Reshaping a nanobody interface on an Anoxybacillus sulfur transfer protein

The nanobody covers a largely hydrophobic stretch of β-sheet, bordered by charged side chains, and reaches around its edge toward a helix. This surface belongs to an Anoxybacillus sulfur transfer protein involved in thiamine biosynthesis.

Target sequence: MRCIINGEMIDLPAHIRTVAQLLHHFHIHEKIAIVEINMEIIPKAHYGHKQIADGDRIEIVHFVGGG

Starting nanobody: QVQLVESGGGPVEAGGSLRLSCAASGRTDSIRFMAWFRQAPGKEREFLSVLLWRRGYTSIADSVKGRFTMSRDPAKITVYLQMNGLKPEDTAVYYCAAIPRQPSIRETIEDSADDWGQGTQVTVSS

Computed backbone of the complex, before any changes:
Amino acid sequence: MRCIINGEMIDLPAHIRTVAQLLHHFHIHEKIAIVEINMEIIPKAHYGHKQIADGDRIEIVHFVGGG
Amino acid sequence: QVQLVESGGGPVEAGGSLRLSCAASGRTDSIRFMAWFRQAPGKEREFLSVLLWRRGYTSIADSVKGRFTMSRDPAKITVYLQMNGLKPEDTAVYYCAAIPRQPSIRETIEDSADDWGQGTQVTVSS
Repeated sequence: MRCIINGEMIDLPAHIRTVAQLLHHFHIHEKIAIVEINMEIIPKAHYGHKQIADGDRIEIVHFVGGG
Repeated sequence: QVQLVESGGGPVEAGGSLRLSCAASGRTDSIRFMAWFRQAPGKEREFLSVLLWRRGYTSIADSVKGRFTMSRDPAKITVYLQMNGLKPEDTAVYYCAAIPRQPSIRETIEDSADDWGQGTQVTVSS
């Protein structure tokens, strides 16, 4: 599927279906992130089952560790 | 760009409370996030909390969750850090930062911070 993530068009592997899997794909720990999908903040308790859809606009900010 | 002034620090006894303030001025319409960090002597700078300005939504580091709370006053363009149950290990210089843009997926909030305050000292005695 293809999403807009932090303003970039990104093709995601087919196995990425949830917010938790998306964060893991970018090596981001769930406890250190804020995630918005289509301008809606996703509560951390929902990361494990919140589905990502083709064309979603996703904003991720994280707070720990280097680039 | 954005000038940040922290205040409210000082000496406090263990178990006590302090409220830090960070007032922003200048190009404040560009602020997307505001964040609190601290740095104890001889240690790396530590992330404490972040506020998404558009929504007032906050996230706080696990190490201080339940004791520290971040909030804002949008009329004064000011963020606060309420610190309760203070411990000697909370002794540090506390810094406010302003982030004017969405970080790339490869950047942390700290990497993207353009403007920093000079810091305010918090000293917790036992």

Numbering is sequential along each chain, with no antibody scheme. Initially, CDR2 lies over target I34, I41 and F63, while CDR3 follows the target from E59 to G65 and extends to its N6 and F26. All complexes here are computer models, and every outcome is a prediction drawn from them, with nothing measured. Each variant makes replacements in the reference, the best nanobody so far, and is compared with it.

1. Y57L+Q102N ranks lower than the starting design, which remains the reference. In CDR2, Y57 rests against target I34 and I41; in CDR3, Q102 touches target N6 and E59 and hydrogen-bonds to the I60 backbone. The variant cannot be placed reliably. The shorter side chains may fall short of these partners, but their effects cannot be separated.

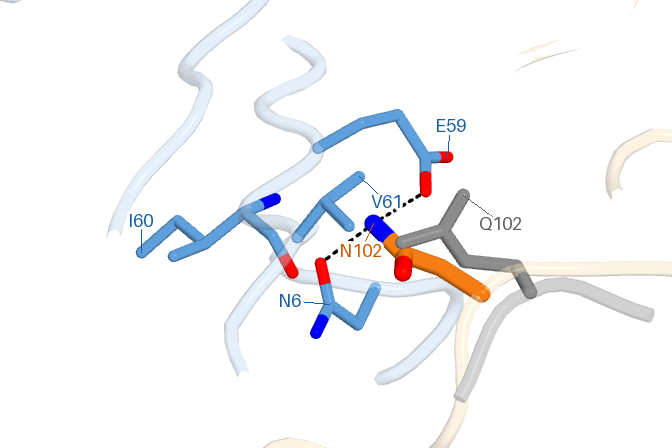
Q102N beside target N6, E59 and I60, with the old side chain gray, the new one orange and target residues blue. The close-ups each come from a single predicted structure, whose polar contacts are dashed; a bond that most other predictions lack is treated as absent in the text.

2. Y57S+S59I+I105S also scores below the reference and is dropped. Binder Y57 and S59 normally cover target I34, I41 and F63, while I105 in CDR3 nestles against target F26, I28 and I60. No dependable binding geometry emerges, plausibly because the new serines strip hydrophobic surface from both loops.

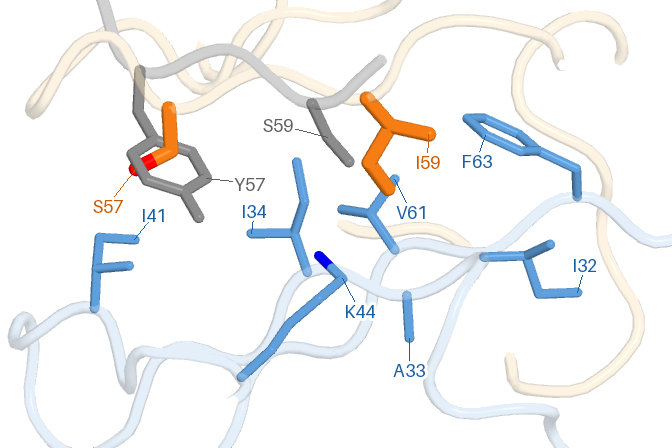
S59I and Y57S near target I34, I41 and F63.

3. With F33H+T108N+I109V, the modelled interaction gets stronger, and this becomes the reference. H33 in CDR1 keeps the contact with target V61. In CDR3, N108 retains target H62 and V64 but leaves F63 and G65, while V109 gives up target V61 and preserves its F63 contact and backbone pairing with H62. Elsewhere, binder R55 takes over from R32 in bridging to target E36, and binder Q102 moves its hydrogen bond to target E59. No single replacement can be credited.

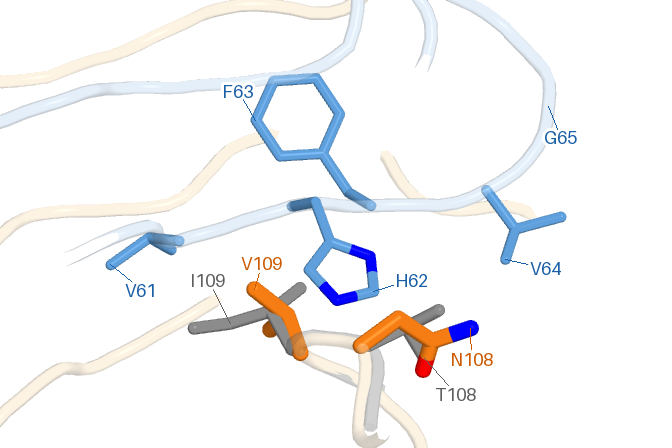
T108N and I109V along the target segment from V61 to G65.

4. Predicted affinity is far lower for S59G+V109D, so it is discarded. Both original residues touch target F63, and the variant finds no convincing orientation. Aspartate would put a charge beside that ring and the backbone pairing with target H62, probably at a steep desolvation cost; glycine may also loosen CDR2.

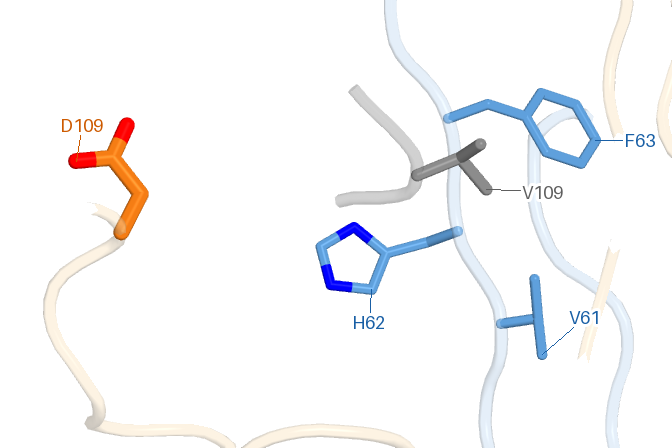
V109D laid onto the earlier design's pose, with target V61, H62 and F63.

5. V50N+E107P ranks far lower and is not kept. In the reference, V50 of CDR2 meets target F63, and the backbone of binder E107 hydrogen-bonds to target H62. The new complex is too uncertain to read. Asparagine seems poorly suited to a nonpolar patch, and proline, rigid and lacking an amide hydrogen, could disrupt the CDR3 backbone.

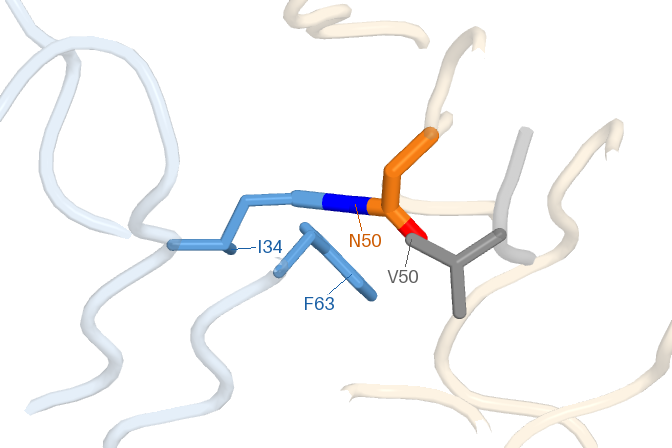
V50N next to target I34 and F63.

6. R55T scores above the reference and takes its place. Threonine keeps this CDR2 position against target I41 but surrenders the salt bridge to target E36 and the hydrogen bond to the M39 backbone. Binder R54 now picks up that hydrogen bond. Perhaps one arginine serves this corner better than two adjacent, mutually repelling ones.

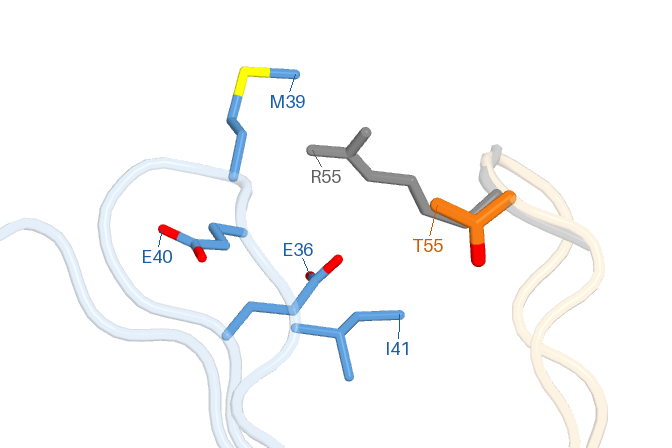
R55T with target E36, M39 and I41.

7. Y57H+I105L+V109I is expected to hurt badly, and the reference stands. Binder H57 retains the tyrosine's partners and L105 adds target I5, but I109 loses the backbone pairing with target H62 and only grazes F63. Binder V50 and S59 also leave that ring, suggesting that the combination unseats the nanobody around target F63.

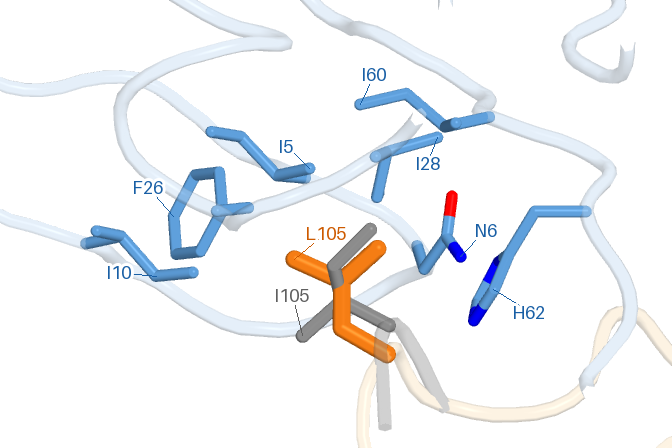
I105L among target I5, F26, I60 and H62.

8. P103L lowers predicted affinity and is set aside. Either residue at this CDR3 position makes a backbone hydrogen bond to target N6, so the contacts offer no explanation. Proline may help hold the loop in shape.

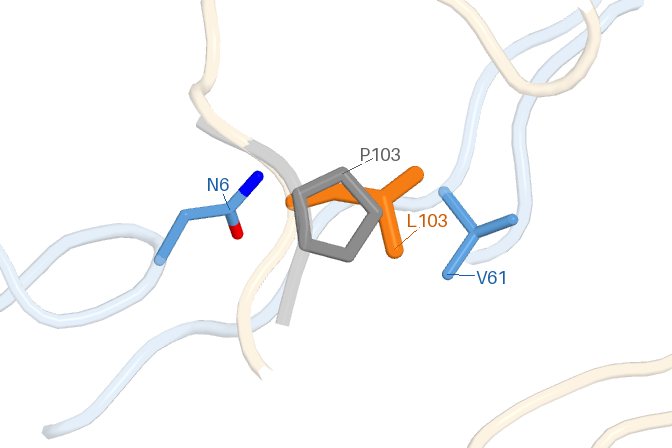
P103L near target N6 and V61.

9. T55I ranks about level with the reference, so threonine stays. Isoleucine leans on target I41 as threonine does, while binder R54 loses its hydrogen bond to the target M39 backbone. Extra hydrophobic bulk apparently brings no net benefit here.

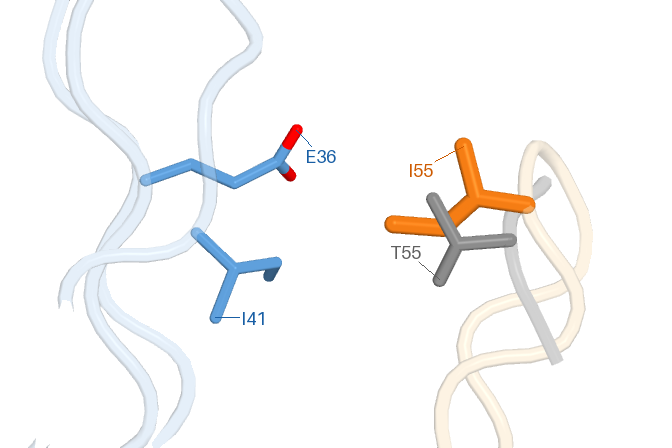
T55I beside target E36 and I41.

10. The modelled interaction gets much weaker with I105T+N108S, and neither is retained. T105 keeps target F26 and its backbone bond to H62, but trades I60 for N6. S108 adds target F63, while binder T55 leaves target I41. A hydroxyl in the hydrophobic niche around position 105 is a plausible liability, though serine may share the blame.

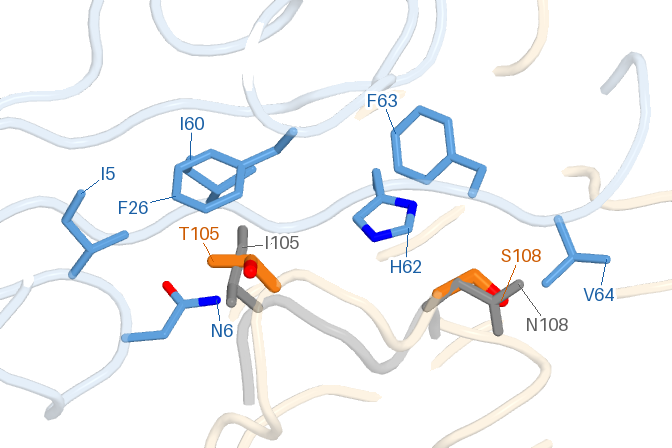
I105T and N108S with target F26, I60, H62 and F63.

11. H33I leaves predicted affinity essentially unchanged and is not adopted. Isoleucine touches target V61 just as histidine does, and binder L52 joins it there. Phenylalanine makes that contact too, so this CDR1 position appears to accept several shapes.

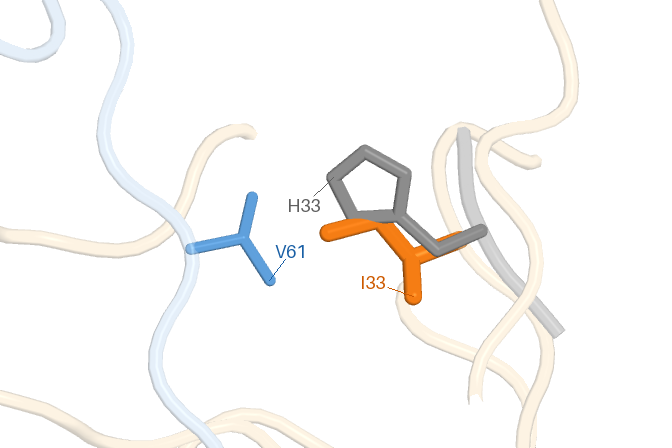
H33I beside target V61.

12. I105L+R106K+V109L scores far below the reference and goes no further. Both leucines preserve their predecessors' contacts, and L105 adds target I5 and N6. However, K106 loses the salt bridge to target E8, and binder Q102 its hydrogen bond to target E59. Those losses may matter, or leucine may fit CDR3 less comfortably than β-branched residues do.

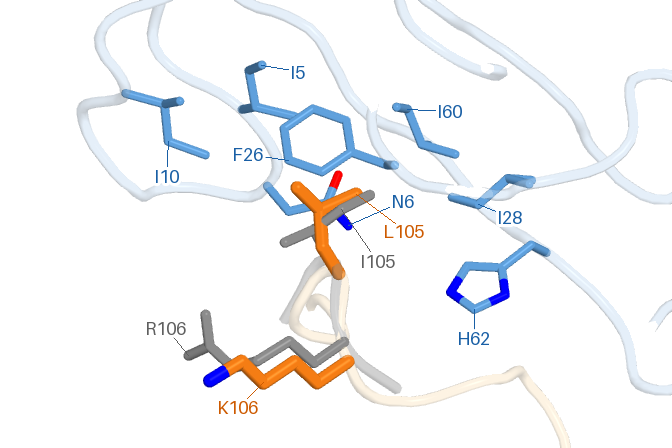
I105L and R106K near target I5, N6, F26 and I60.

13. I99V+I105V ranks higher and is carried forward. Position 99 in CDR3 has no lasting target contact with either residue. V105 keeps target F26, I60 and the backbone bond to H62 while adding I5 and N6. Binder Q102 gains a hydrogen bond to the target N6 backbone, and binder L52 reaches target V61. The smaller V105 may let the loop settle closer, although V99 could contribute indirectly.

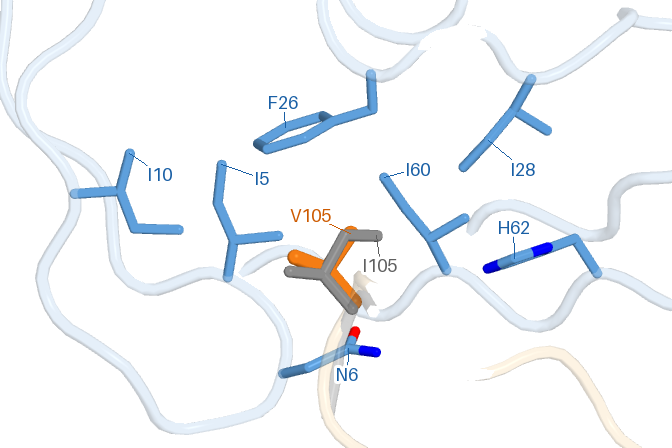
I105V among target I5, N6, F26 and I60.

14. N108Y makes the modelled interaction far weaker, so asparagine remains. Tyrosine spreads along the target from H62 to G65 but forfeits the hydrogen bond to the V64 backbone. Binder Q102 also loses its bond to the target N6 backbone. The bulky ring probably displaces the loop despite its broader contact.

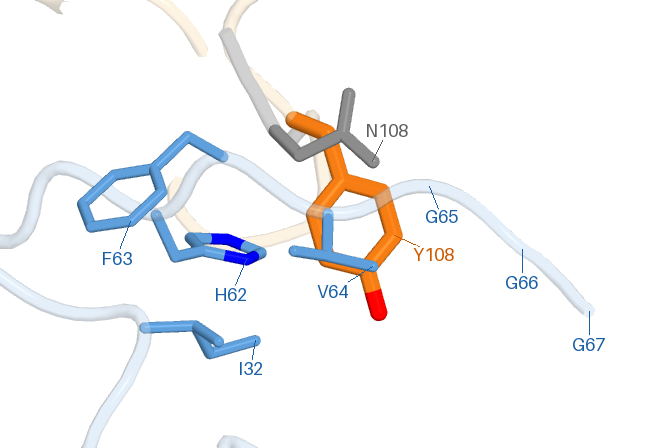
N108Y alongside target H62, F63, V64 and G65.

15. Y57G+S59D ranks far below the reference and is rejected. D59 keeps target I34 and F63 and gains a salt bridge to K44, but G57 abandons target I34 and scarcely reaches I41. Losing the aromatic cover, or bringing a charge against this nonpolar patch, may outweigh the new ion pair.

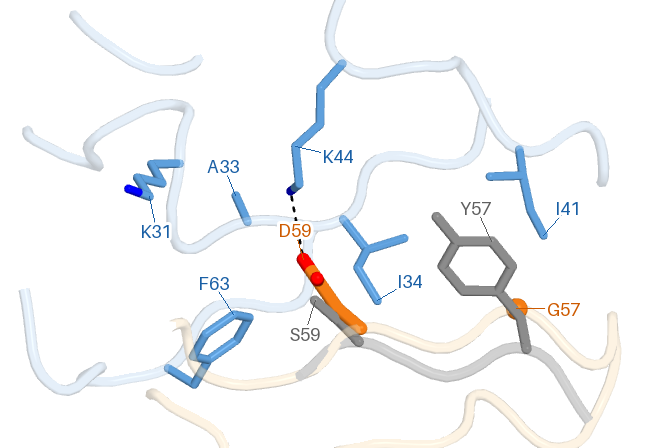
S59D and Y57G with target I34, I41, K44 and F63.

16. R106D is expected neither to help nor to hurt, and the reference holds. Arginine now lies against target F26, whereas aspartate merely brushes target H62; binder V105 also loses target I60. Tolerance of a charge reversal suggests that side chain 106 contributes little in this setting.

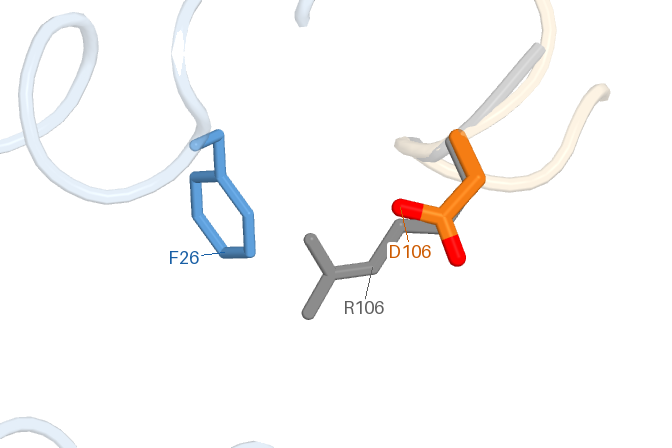
R106D near target F26.

17. For Q102Y, predicted affinity is much lower, and glutamine is kept. Glutamine hydrogen-bonds to target E59 and the N6 backbone; tyrosine loses both and rests on target G7. A new salt bridge from binder R32 to target E59 evidently cannot compensate. The site seems to need glutamine's reach and amide group.

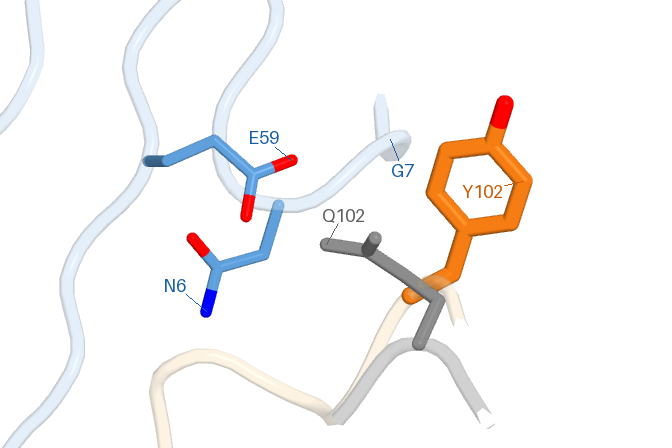
Q102Y with target N6, G7 and E59.

18. P103L+N108T scores far below the reference, which is unchanged. L103 preserves the backbone bond to target N6, while T108 stays on target H62 but loses the hydrogen bond to the V64 backbone. Binder R106 regains its salt bridge with target E8. Since P103L alone already ranks lower in an earlier background, threonine's share is uncertain.

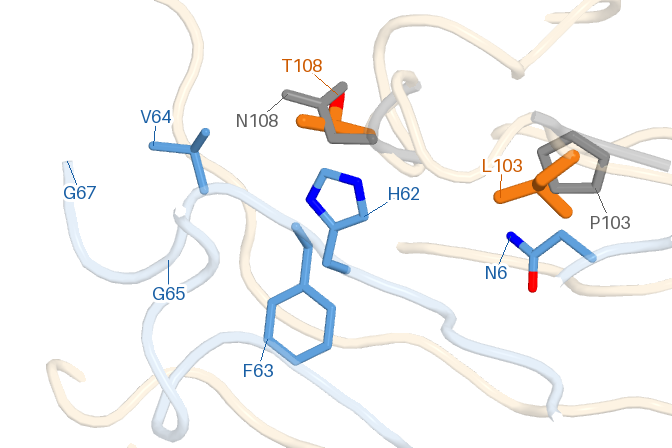
N108T and P103L near target N6, H62 and V64.

19. Q102H+V105H greatly weakens the modelled interaction and is dropped. H102 loses glutamine's hydrogen bonds and only skims target N6. H105 retains target F26 and the backbone bond to H62 but withdraws from I5, N6 and I60. The polar, rigid rings may suit neither site.

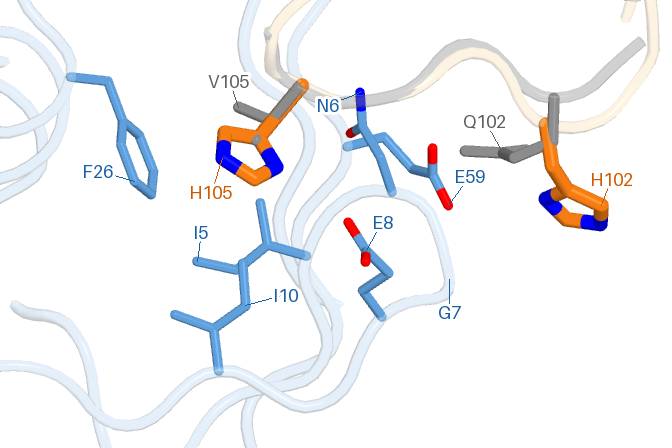
V105H and Q102H with target I5, N6, F26 and E59.

The best design is variant 13, which carries F33H+R55T+I99V+I105V+T108N+I109V relative to the start. It ranks far higher than the starting nanobody, and its interface is predicted with confidence.

Final nanobody: QVQLVESGGGPVEAGGSLRLSCAASGRTDSIRHMAWFRQAPGKEREFLSVLLWRTGYTSIADSVKGRFTMSRDPAKITVYLQMNGLKPEDTAVYYCAAVPRQPSVRENVEDSADDWGQGTQVTVSS

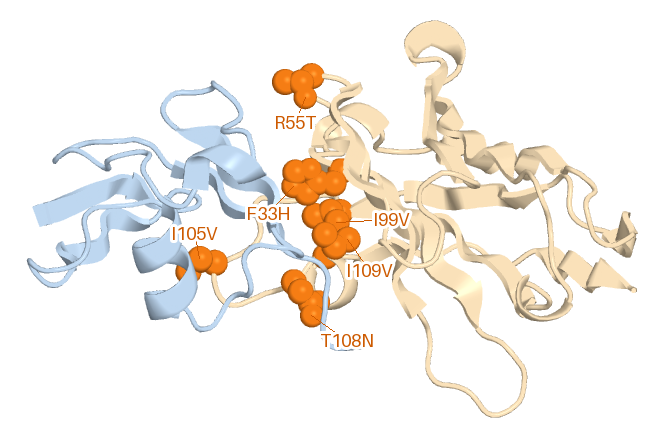
The final complex, with the target pale blue, the binder pale orange and side chains that differ from the start as orange spheres.

Against this target, the predictions favor a closely fitted CDR3 whose backbone hydrogen-bonds to target H62 and N6. Compact hydrophobic residues suit binder positions 105 and 109, with valine facing target F26 and I60 at the first and F63 at the second, though both valines arrive alongside other replacements. Single replacements support keeping binder Q102 and N108 as hydrogen-bonding amides, and P103 as a likely brace. Across the sheet, the preferred models surround target F63 with binder F47, V50 and S59, cover target I34 and I41 with the ring of binder Y57, and pair binder R54 and D62 with target E36 and K31, respectively.

Binder positions 33, 55 and 106 allow some latitude, although threonine ranks above arginine at 55. The predictions disfavor bulky rings at 102 or 108, along with combinations that remove Y57, put leucine at 105, or bring polar side chains to 50, 105 or 109. Added contact surface is not expected to help when it costs the CDR3 hydrogen bonds.